Client: The target is an AAA family ATPase from Chloroflexota: MPGAVEPSHPRIAIVGPCGAGKSTLAAGLSARHFNAHQIAQEHSYVPNMWQVVSKPDILIYLDASFESCNQRKRLDWNLKDHAEQIHRLRHAREYCEIYILTDGLTPDEILTHAVQALEGLI

The starting nanobody, numbered sequentially like the target, is: QVQLVESGGGMVQPGGSLRLSCAASGFTFSHYIISWVRRAPGKGPEWVSTIGKRGSYRNYADSVKGRFTISRDNAKNTLYLQMNSLKPEDTALYYCAAQRHVFGPAHWGQGTQVTVSS

Computed backbone of the complex, before any changes:
Amino acid sequence: MPGAVEPSHPRIAIVGPCGAGKSTLAAGLSARHFNAHQIAQEHSYVPNMWQVVSKPDILIYLDASFESCNQRKRLDWNLKDHAEQIHRLRHAREYCEIYILTDGLTPDEILTHAVQALEGLI
Amino acid sequence: QVQLVESGGGMVQPGGSLRLSCAASGFTFSHYIISWVRRAPGKGPEWVSTIGKRGSYRNYADSVKGRFTISRDNAKNTLYLQMNSLKPEDTALYYCAAQRHVFGPAHWGQGTQVTVSS
């Protein structure tokens, strides 16, 4: 179809390591009427699972250092666990339209950044 | 060496059509968001259209919706803009711009001139 027809409500997927703030961002974007959902890509051995199961129009990658993840999510895990999650996210990292490094940011700051980036696309 | 080269511009009467191309080299084209931006004489840059890395996300400025179609062929490293129902206010130098992410640094082409006049 020629370019007059596009999704009136693009599907937005959010990926990132545990503790990066995916569920909080998804809730914040949904409260602002964006069609947003998280995908547990960090737990998948299939690198492009995010694409196959959701087919999103826009992919947001929330990145976080091991230190940030550990502080936010009092998890009993280590650098190797984090590095494995980052490895599982490698395909999503190359194909995301929106990349946000969340270290040092509050949930509200992450939401603001994501909204600004989406307004640049939408 | 990163390059973006626009082509397909020219002179056309109101109501006419043109198809612009942007040929990319020196980077992995499918890893980039690509946009068309235009600059009319005496004016600043105006965003025209953006296409996502996979081609499924496409968006347009209100002034061109319904008349312009962005597309990409990642196998040929080429971006397109089909422009129909052209108006004198579409007269501008049209650039393609490639970014890995929204707000990331952009690579720009040199532009191709589109002139719409009687």
């Amino acid at each position: 179809m020629p370019g007059a027809v596009e999704p009136s409500h693009p599907r937005i997927a959010i990926v990132g390591p545990c503790g990066a703030g995916k569920s909080t961002l998804a809730a914040g974007l949904s409260a602002r009427h964006f069609n947003a959902h998280q995908i547990a890509q960090e737990h998948s051995y299939v690198p492009n699972m995010w694409q196959v199961v959701s087919k999103p129009d826009i992919l947001i990658y929330l990145d976080a250092s091991f230190e940030s993840c550990n502080q936010r999510k009092r998890l009993d895990w280590n650098l190797k666990d984090h590095a494995e999650q980052i490895h599982r996210l490698r395909h999503a990292r190359e194909y995301c339209e929106i990349y946000i490094l969340t270290d040092g940011l509050t949930p509200d700051e992450i939401l603001t950044h994501a909204v600004q980036a989406l307004e640049g696309l939408i | 060496q990163v390059q973006l080269v626009e082509s397909g511009g020219g002179m056309v009467q109101p109501g006419g059509s043109l198809r612009l191309s942007c040929a990319a080299s020196g980077f992995t084209f499918s890893h980039y968001i690509i946009s068309w931006v235009r600059r009319a004489p005496g004016k600043g840059p105006e965003w025209v259209s953006t296409i996502g890395k996979r081609g499924s996300y496409r968006n347009y400025a209100d002034s061109v919706k319904g008349r312009f179609t962005i597309s990409r062929d990642n196998a040929k490293n080429t971006l397109y803009l089909q422009m129909n129902s052209l108006k004198p206010e579409d007269t501008a130098l049209y650039y393609c711009a490639a970014q890995r992410h929204v707000f990331g640094p952009a690579h720009w082409g040199q532009g191709t001139q589109v002139t719409v006049s009687s």

Consultant: All structures and binding changes here are computed predictions, not measurements.

Client: The first mutant is S56H+R100W+F103A. Binder Ser56 grazes the target, Arg100 forms a salt bridge with target Glu94, and Phe103 rests on target Gln116 and Ala117. Does the modelled complex tighten or loosen?

Consultant: It loosens greatly, with no reliable pose predicted. Losing the CDR3 loop's charge pair and aromatic packing could both contribute.

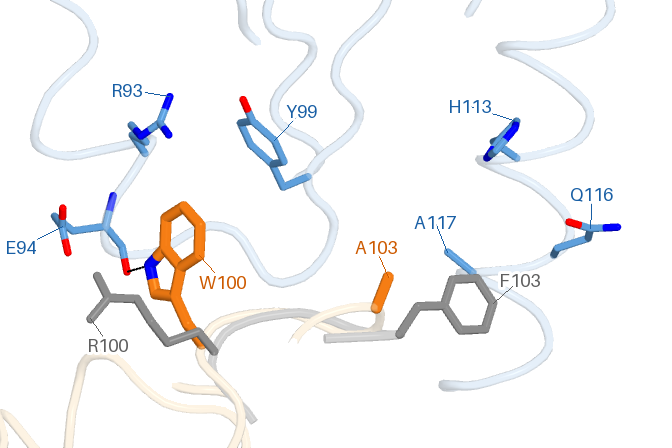
R100W+F103A near target Glu94, Gln116 and Ala117, with old side chains gray, new ones orange and target residues blue. These views use one predicted model apiece and draw its polar contacts as dashes; the text follows the consensus of the predictions, so the two can differ.

Client: Binder Lys53, in CDR2, hydrogen-bonds to the backbone of target Glu94 and Cys96. How does K53Y affect recognition?

Consultant: Predicted recognition suffers badly, and no convincing pose emerges. Tyrosine probably cannot imitate a flexible amine reaching two backbone carbonyls.

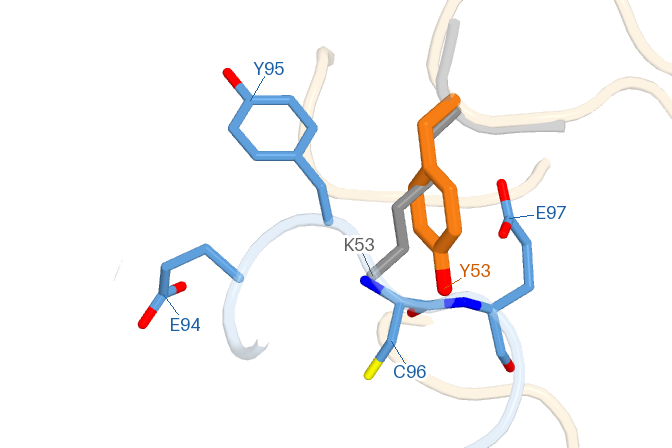
K53Y overlaid on the earlier pose, beside target Glu94 through Glu97.

Client: What's the verdict on G52T+Y57S+N59D? Binder Gly52 skims target Glu97, Tyr57 lies against target Asp57, Ile58, Leu121 and Ile122, and Asn59 bonds to that leucine's backbone.

Consultant: Very unfavourable, with much weaker predicted binding and no dependable placement. Serine may sacrifice packing, while aspartate cannot donate asparagine's hydrogen bond.

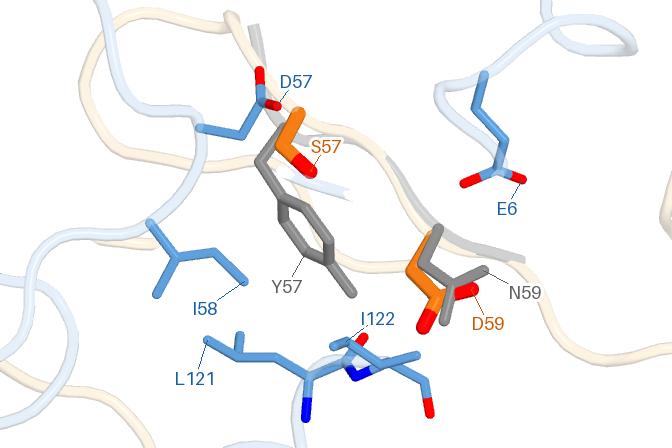
Y57S+N59D overlaid on the earlier pose, near target Asp57, Ile58, Leu121 and Ile122.

Client: Does R54Y+R58T disrupt association? Binder Arg54 pairs with target Glu97, touches Trp50 and bonds to the target backbone; binder Arg58 brushes target Glu6.

Consultant: Yes, predicted association is severely disrupted, leaving the pose uncertain. Removing two positive charges near acidic residues is a plausible cause.

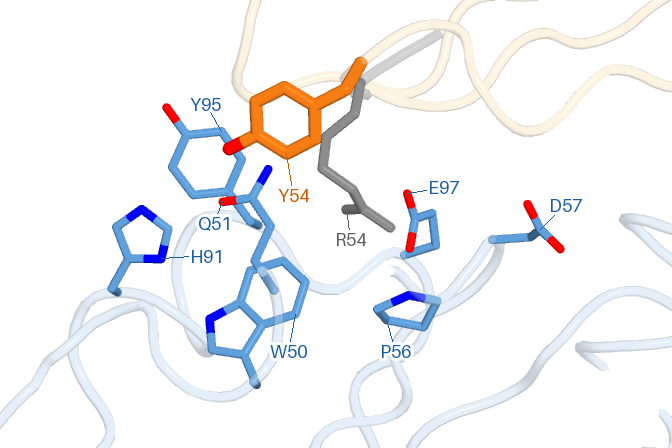
R54Y overlaid on the earlier pose, near target Trp50, Pro56, Tyr95 and Glu97.

Client: Binder Ile33, His101 and Val102 all meet target Glu97, and the valine also contacts target Ile98, Ala117 and Leu121. Does I33Y+H101Y+V102N tighten or loosen the complex?

Consultant: The modelled complex loosens sharply and has no settled arrangement. The tyrosines may crowd the interface, and polar asparagine seems ill suited to that hydrophobic patch.

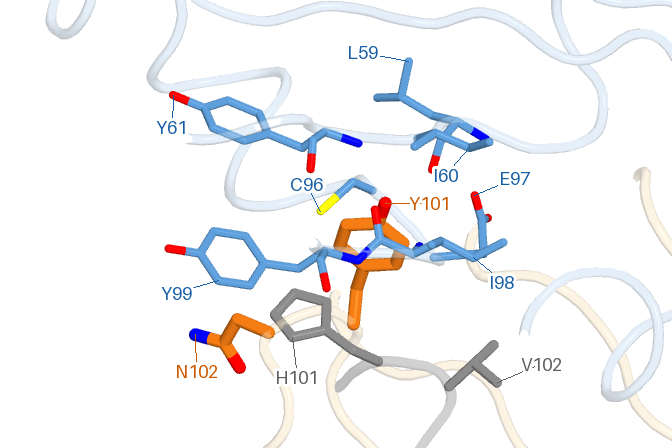
H101Y+V102N overlaid on the earlier pose, beside target Cys96 through Tyr99.

Client: G52Y+H101L+V102R also replaces three binder residues bordering target Glu97. What happens to recognition?

Consultant: It suffers heavily in the prediction, which offers no trustworthy pose. Burying arginine in the valine's nonpolar site could be costly, though the other replacements may share the blame.

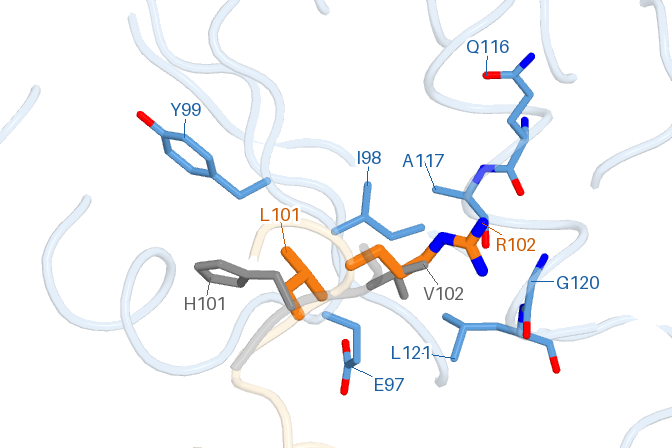
H101L+V102R near target Ile98, Tyr99, Ala117 and Leu121.

Client: What's the verdict on H31Q+G52M+S56N? Binder His31, in CDR1, hydrogen-bonds to target Glu94 and touches Tyr95, while binder Gly52 and Ser56 hardly reach the target.

Consultant: Favourable: predicted binding improves, making this the running best. Gln31 keeps only the Tyr95 contact, Met52 nestles against target Glu97 and Leu121, and Asn56 bonds to target Pro56's backbone. Binder Arg58 gains a salt bridge to target Glu6, although binder Tyr57 loses some contacts. Methionine may fill space left by glycine, but no replacement is isolated.

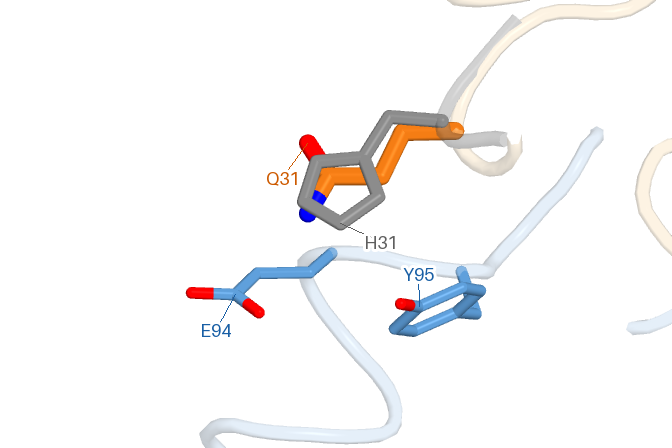
H31Q beside target Glu94 and Tyr95.

Client: Does M52V+N56H+Y57H disrupt association? It changes two of those new residues, plus binder Tyr57, now against target Pro10 and Asp57.

Consultant: Yes, modelled association is strongly disrupted, without a credible pose. Smaller side chains at 52 and 57 may leave CDR2 poorly packed.

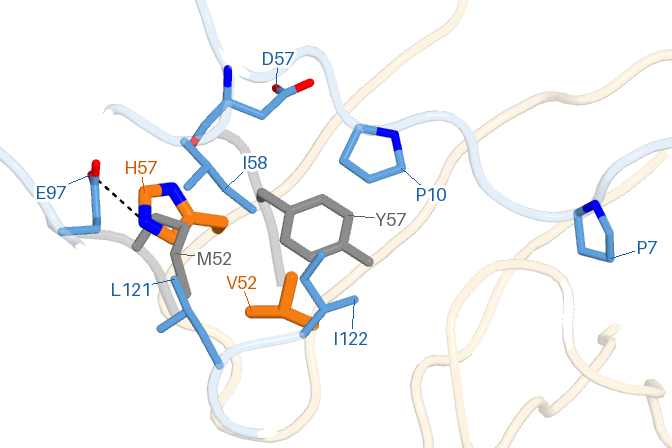
M52V+Y57H near target Pro10, Asp57, Glu97 and Leu121.

Client: Does N56T alone tighten or loosen the complex, given the asparagine's bond to target Pro56?

Consultant: Neither; predicted binding is about the same, so the running best keeps asparagine. Threonine hydrogen-bonds to target Asp57 instead, apparently an even trade.

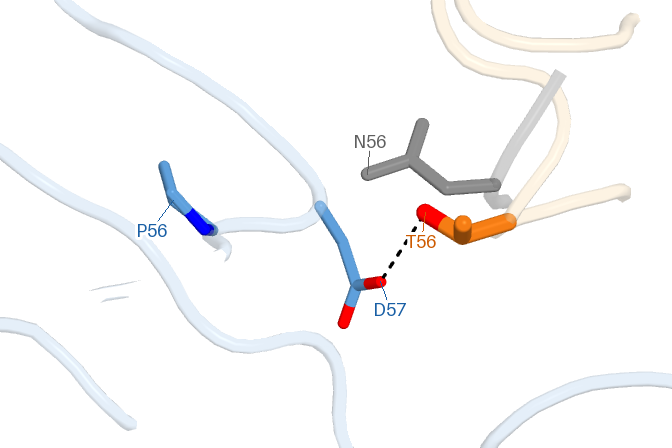
N56T beside target Pro56 and Asp57.

Client: Binder His101 sits against target Cys96 and Tyr99. How does H101E affect recognition?

Consultant: Predicted recognition suffers. Glutamate gains a salt bridge to target Arg93, but binder Val102 loses contact with target Ile98. Placing an acid beside target Glu97 may outweigh the new pairing.

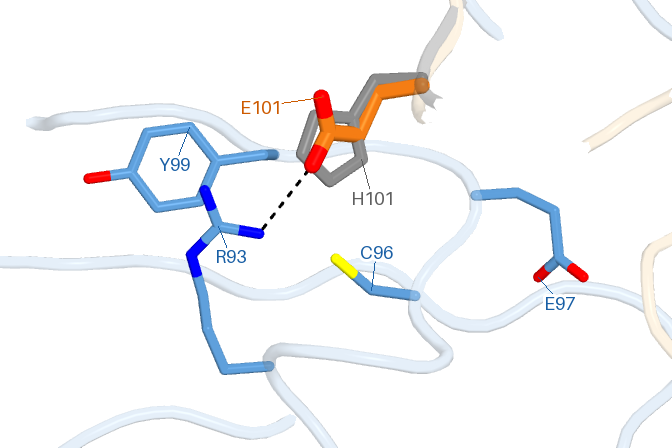
H101E among target Arg93, Cys96, Glu97 and Tyr99.

Client: What's the verdict on A106F? This CDR3 alanine has no persistent target contact.

Consultant: Favourable: computed binding improves, and Phe106 joins the running best. It makes no lasting contact either, but binder Ser30, Gln31 and His101 gain contacts with target Tyr95, Glu94 and Glu97, respectively. It might steady the loop; direct contacts don't explain the gain.

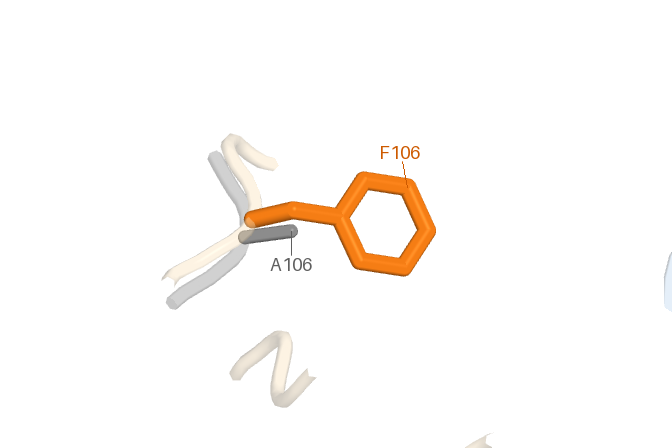
A106F, with no target residue close enough to draw.

Client: Does K53W+R58Y+F103E disrupt association? Binder Lys53 holds the target backbone, Arg58 pairs with target Glu6, and Phe103 covers target Gln116 and Ala117.

Consultant: Yes, drastically in the model, which finds no clear pose. Removing two positive charges and adding an acid probably suits this acidic surface poorly, and tryptophan may not fit.

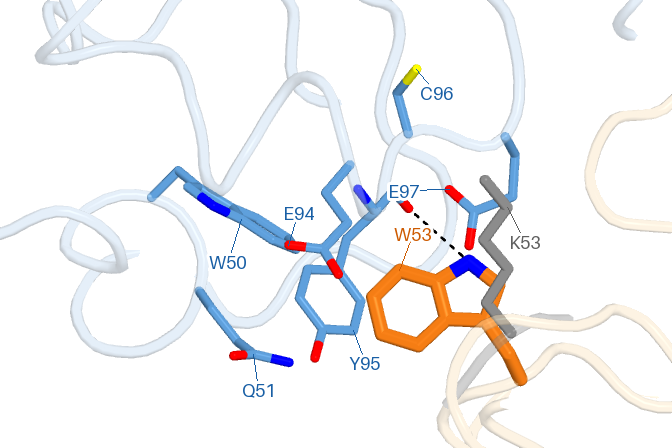
K53W near target Trp50 and Glu94 through Glu97.

Client: Binder Gln31 touches target Glu94 and Tyr95, and binder Tyr57 touches target Pro10 and Asp57. Does Q31N+Y57H tighten or loosen the complex?

Consultant: It loosens the modelled complex greatly. Asn31 hydrogen-bonds to Glu94, but both it and binder Ser30 lose Tyr95. His57 keeps the tyrosine's partners, so the contacts hardly explain so large a drop.

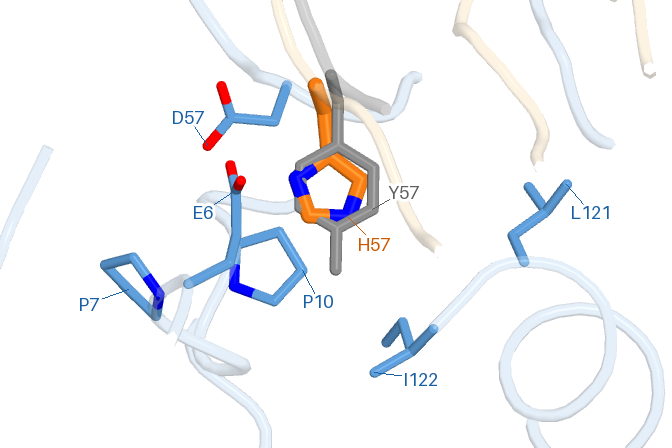
Y57H near target Pro10, Asp57 and Ile122.

Client: How does N56T+R100K affect recognition? Binder Asn56 bonds to target Pro56, and binder Arg100 pairs with target Glu94.

Consultant: Predicted recognition improves, and both replacements enter the running best. Lys100 keeps the salt bridge and adds packing against Glu94, while Thr56 bonds to target Asp57. Binder Arg54 gains bonds to target Asp57 and Glu97, and binder Met52 reaches target Ile58. N56T's earlier neutrality hints that lysine matters, but that mutant lacks Phe106.

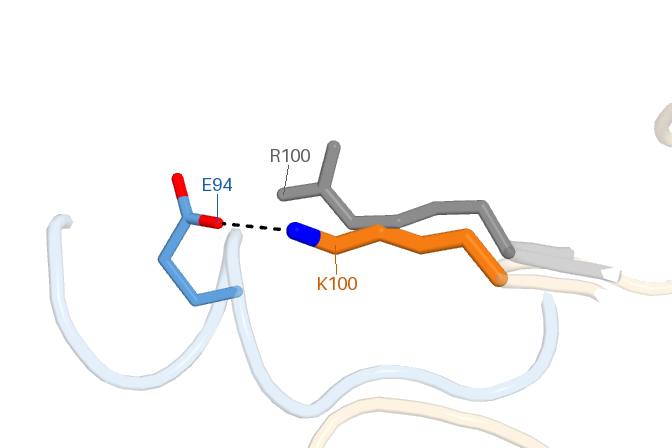
R100K beside target Glu94.

Client: What's the verdict on R54T+T56A+Y57H? All three binder residues touch target Asp57, and the arginine also reaches target Trp50, Gln51, Pro56 and Glu97.

Consultant: Very unfavourable, with far weaker predicted binding. Thr54 and Ala56 merely graze the target, and His57 retains only target Pro10. The shorter side chains probably dismantle CDR2's polar network.

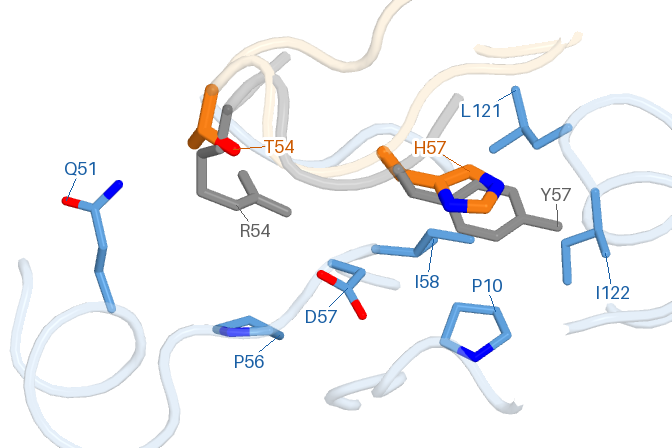
R54T+Y57H near target Pro10, Gln51, Pro56 and Asp57.

Client: Does R54V+T56Y+Y57W, replacing the same trio around target Asp57, disrupt association?

Consultant: Yes, predicted association is badly disrupted. Val54 touches target Trp50 and Tyr95 but cannot form a salt bridge, Tyr56 finds no stable partner, and Trp57 meets target Pro7, Pro10 and Asp57. Nonpolar contact apparently cannot repay the lost polar bonds.

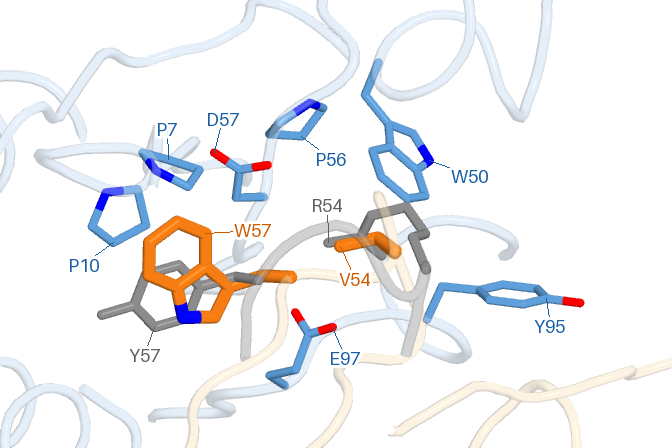
R54V+Y57W near target Pro7, Pro10, Trp50 and Glu97.

Client: Binder His101 now touches target Cys96, Glu97 and Tyr99. On this running best, does H101E tighten or loosen the complex?

Consultant: It loosens the modelled complex. Glutamate again pairs with target Arg93, but of the old partners only Tyr99 remains. Histidine's packing seems more valuable than that salt bridge.

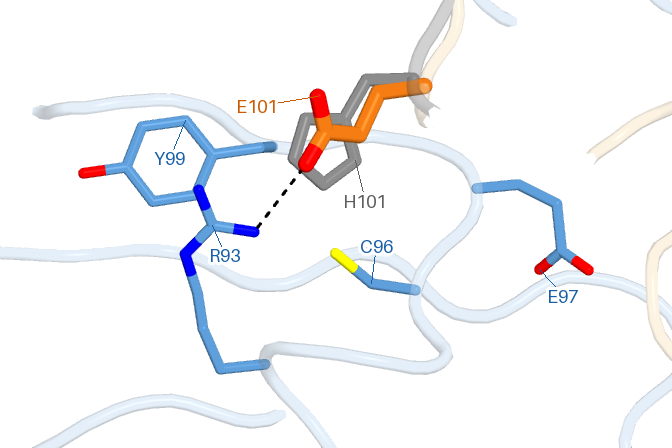
H101E beside target Arg93, Cys96, Glu97 and Tyr99.

Client: Which design is best overall?

Consultant: The one carrying H31Q+G52M+S56T+R100K+A106F, predicted to bind far better than the start: QVQLVESGGGMVQPGGSLRLSCAASGFTFSQYIISWVRRAPGKGPEWVSTIMKRGTYRNYADSVKGRFTISRDNAKNTLYLQMNSLKPEDTALYYCAAQKHVFGPFHWGQGTQVTVSS

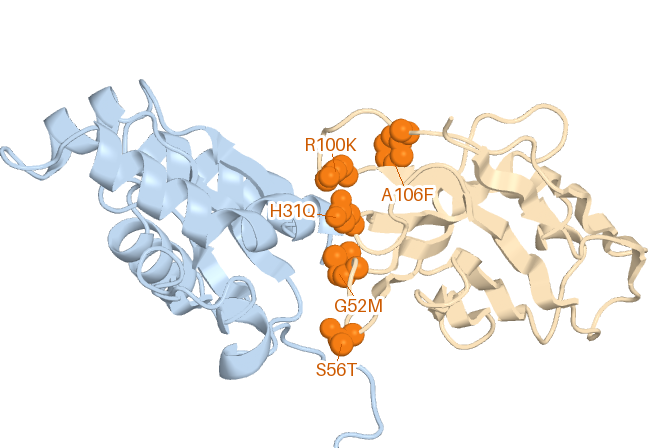
The final complex, with the target pale blue, the binder pale orange and changed side chains as orange spheres.

Client: What does this target want from a binder?

Consultant: The predictions favour long, positive side chains around target Glu94 through Glu97: binder Lys53 for backbone hydrogen bonds, and Arg54 and Lys100 for salt bridges. They also favour hydrophobic packing, with binder Met52 and Val102 against target Leu121, binder Phe103 on the helix at target Ala117, and binder Tyr57 by target Pro10.

The best model adds glutamine at binder position 31, a small hydrogen-bonding residue at 56, histidine at 101 and phenylalanine at 106. The clearest things to avoid are tyrosine at 53 and glutamate at 101. Replacing binder Arg54, Tyr57, Val102 or Phe103 also looks risky, though that evidence comes only from combined replacements.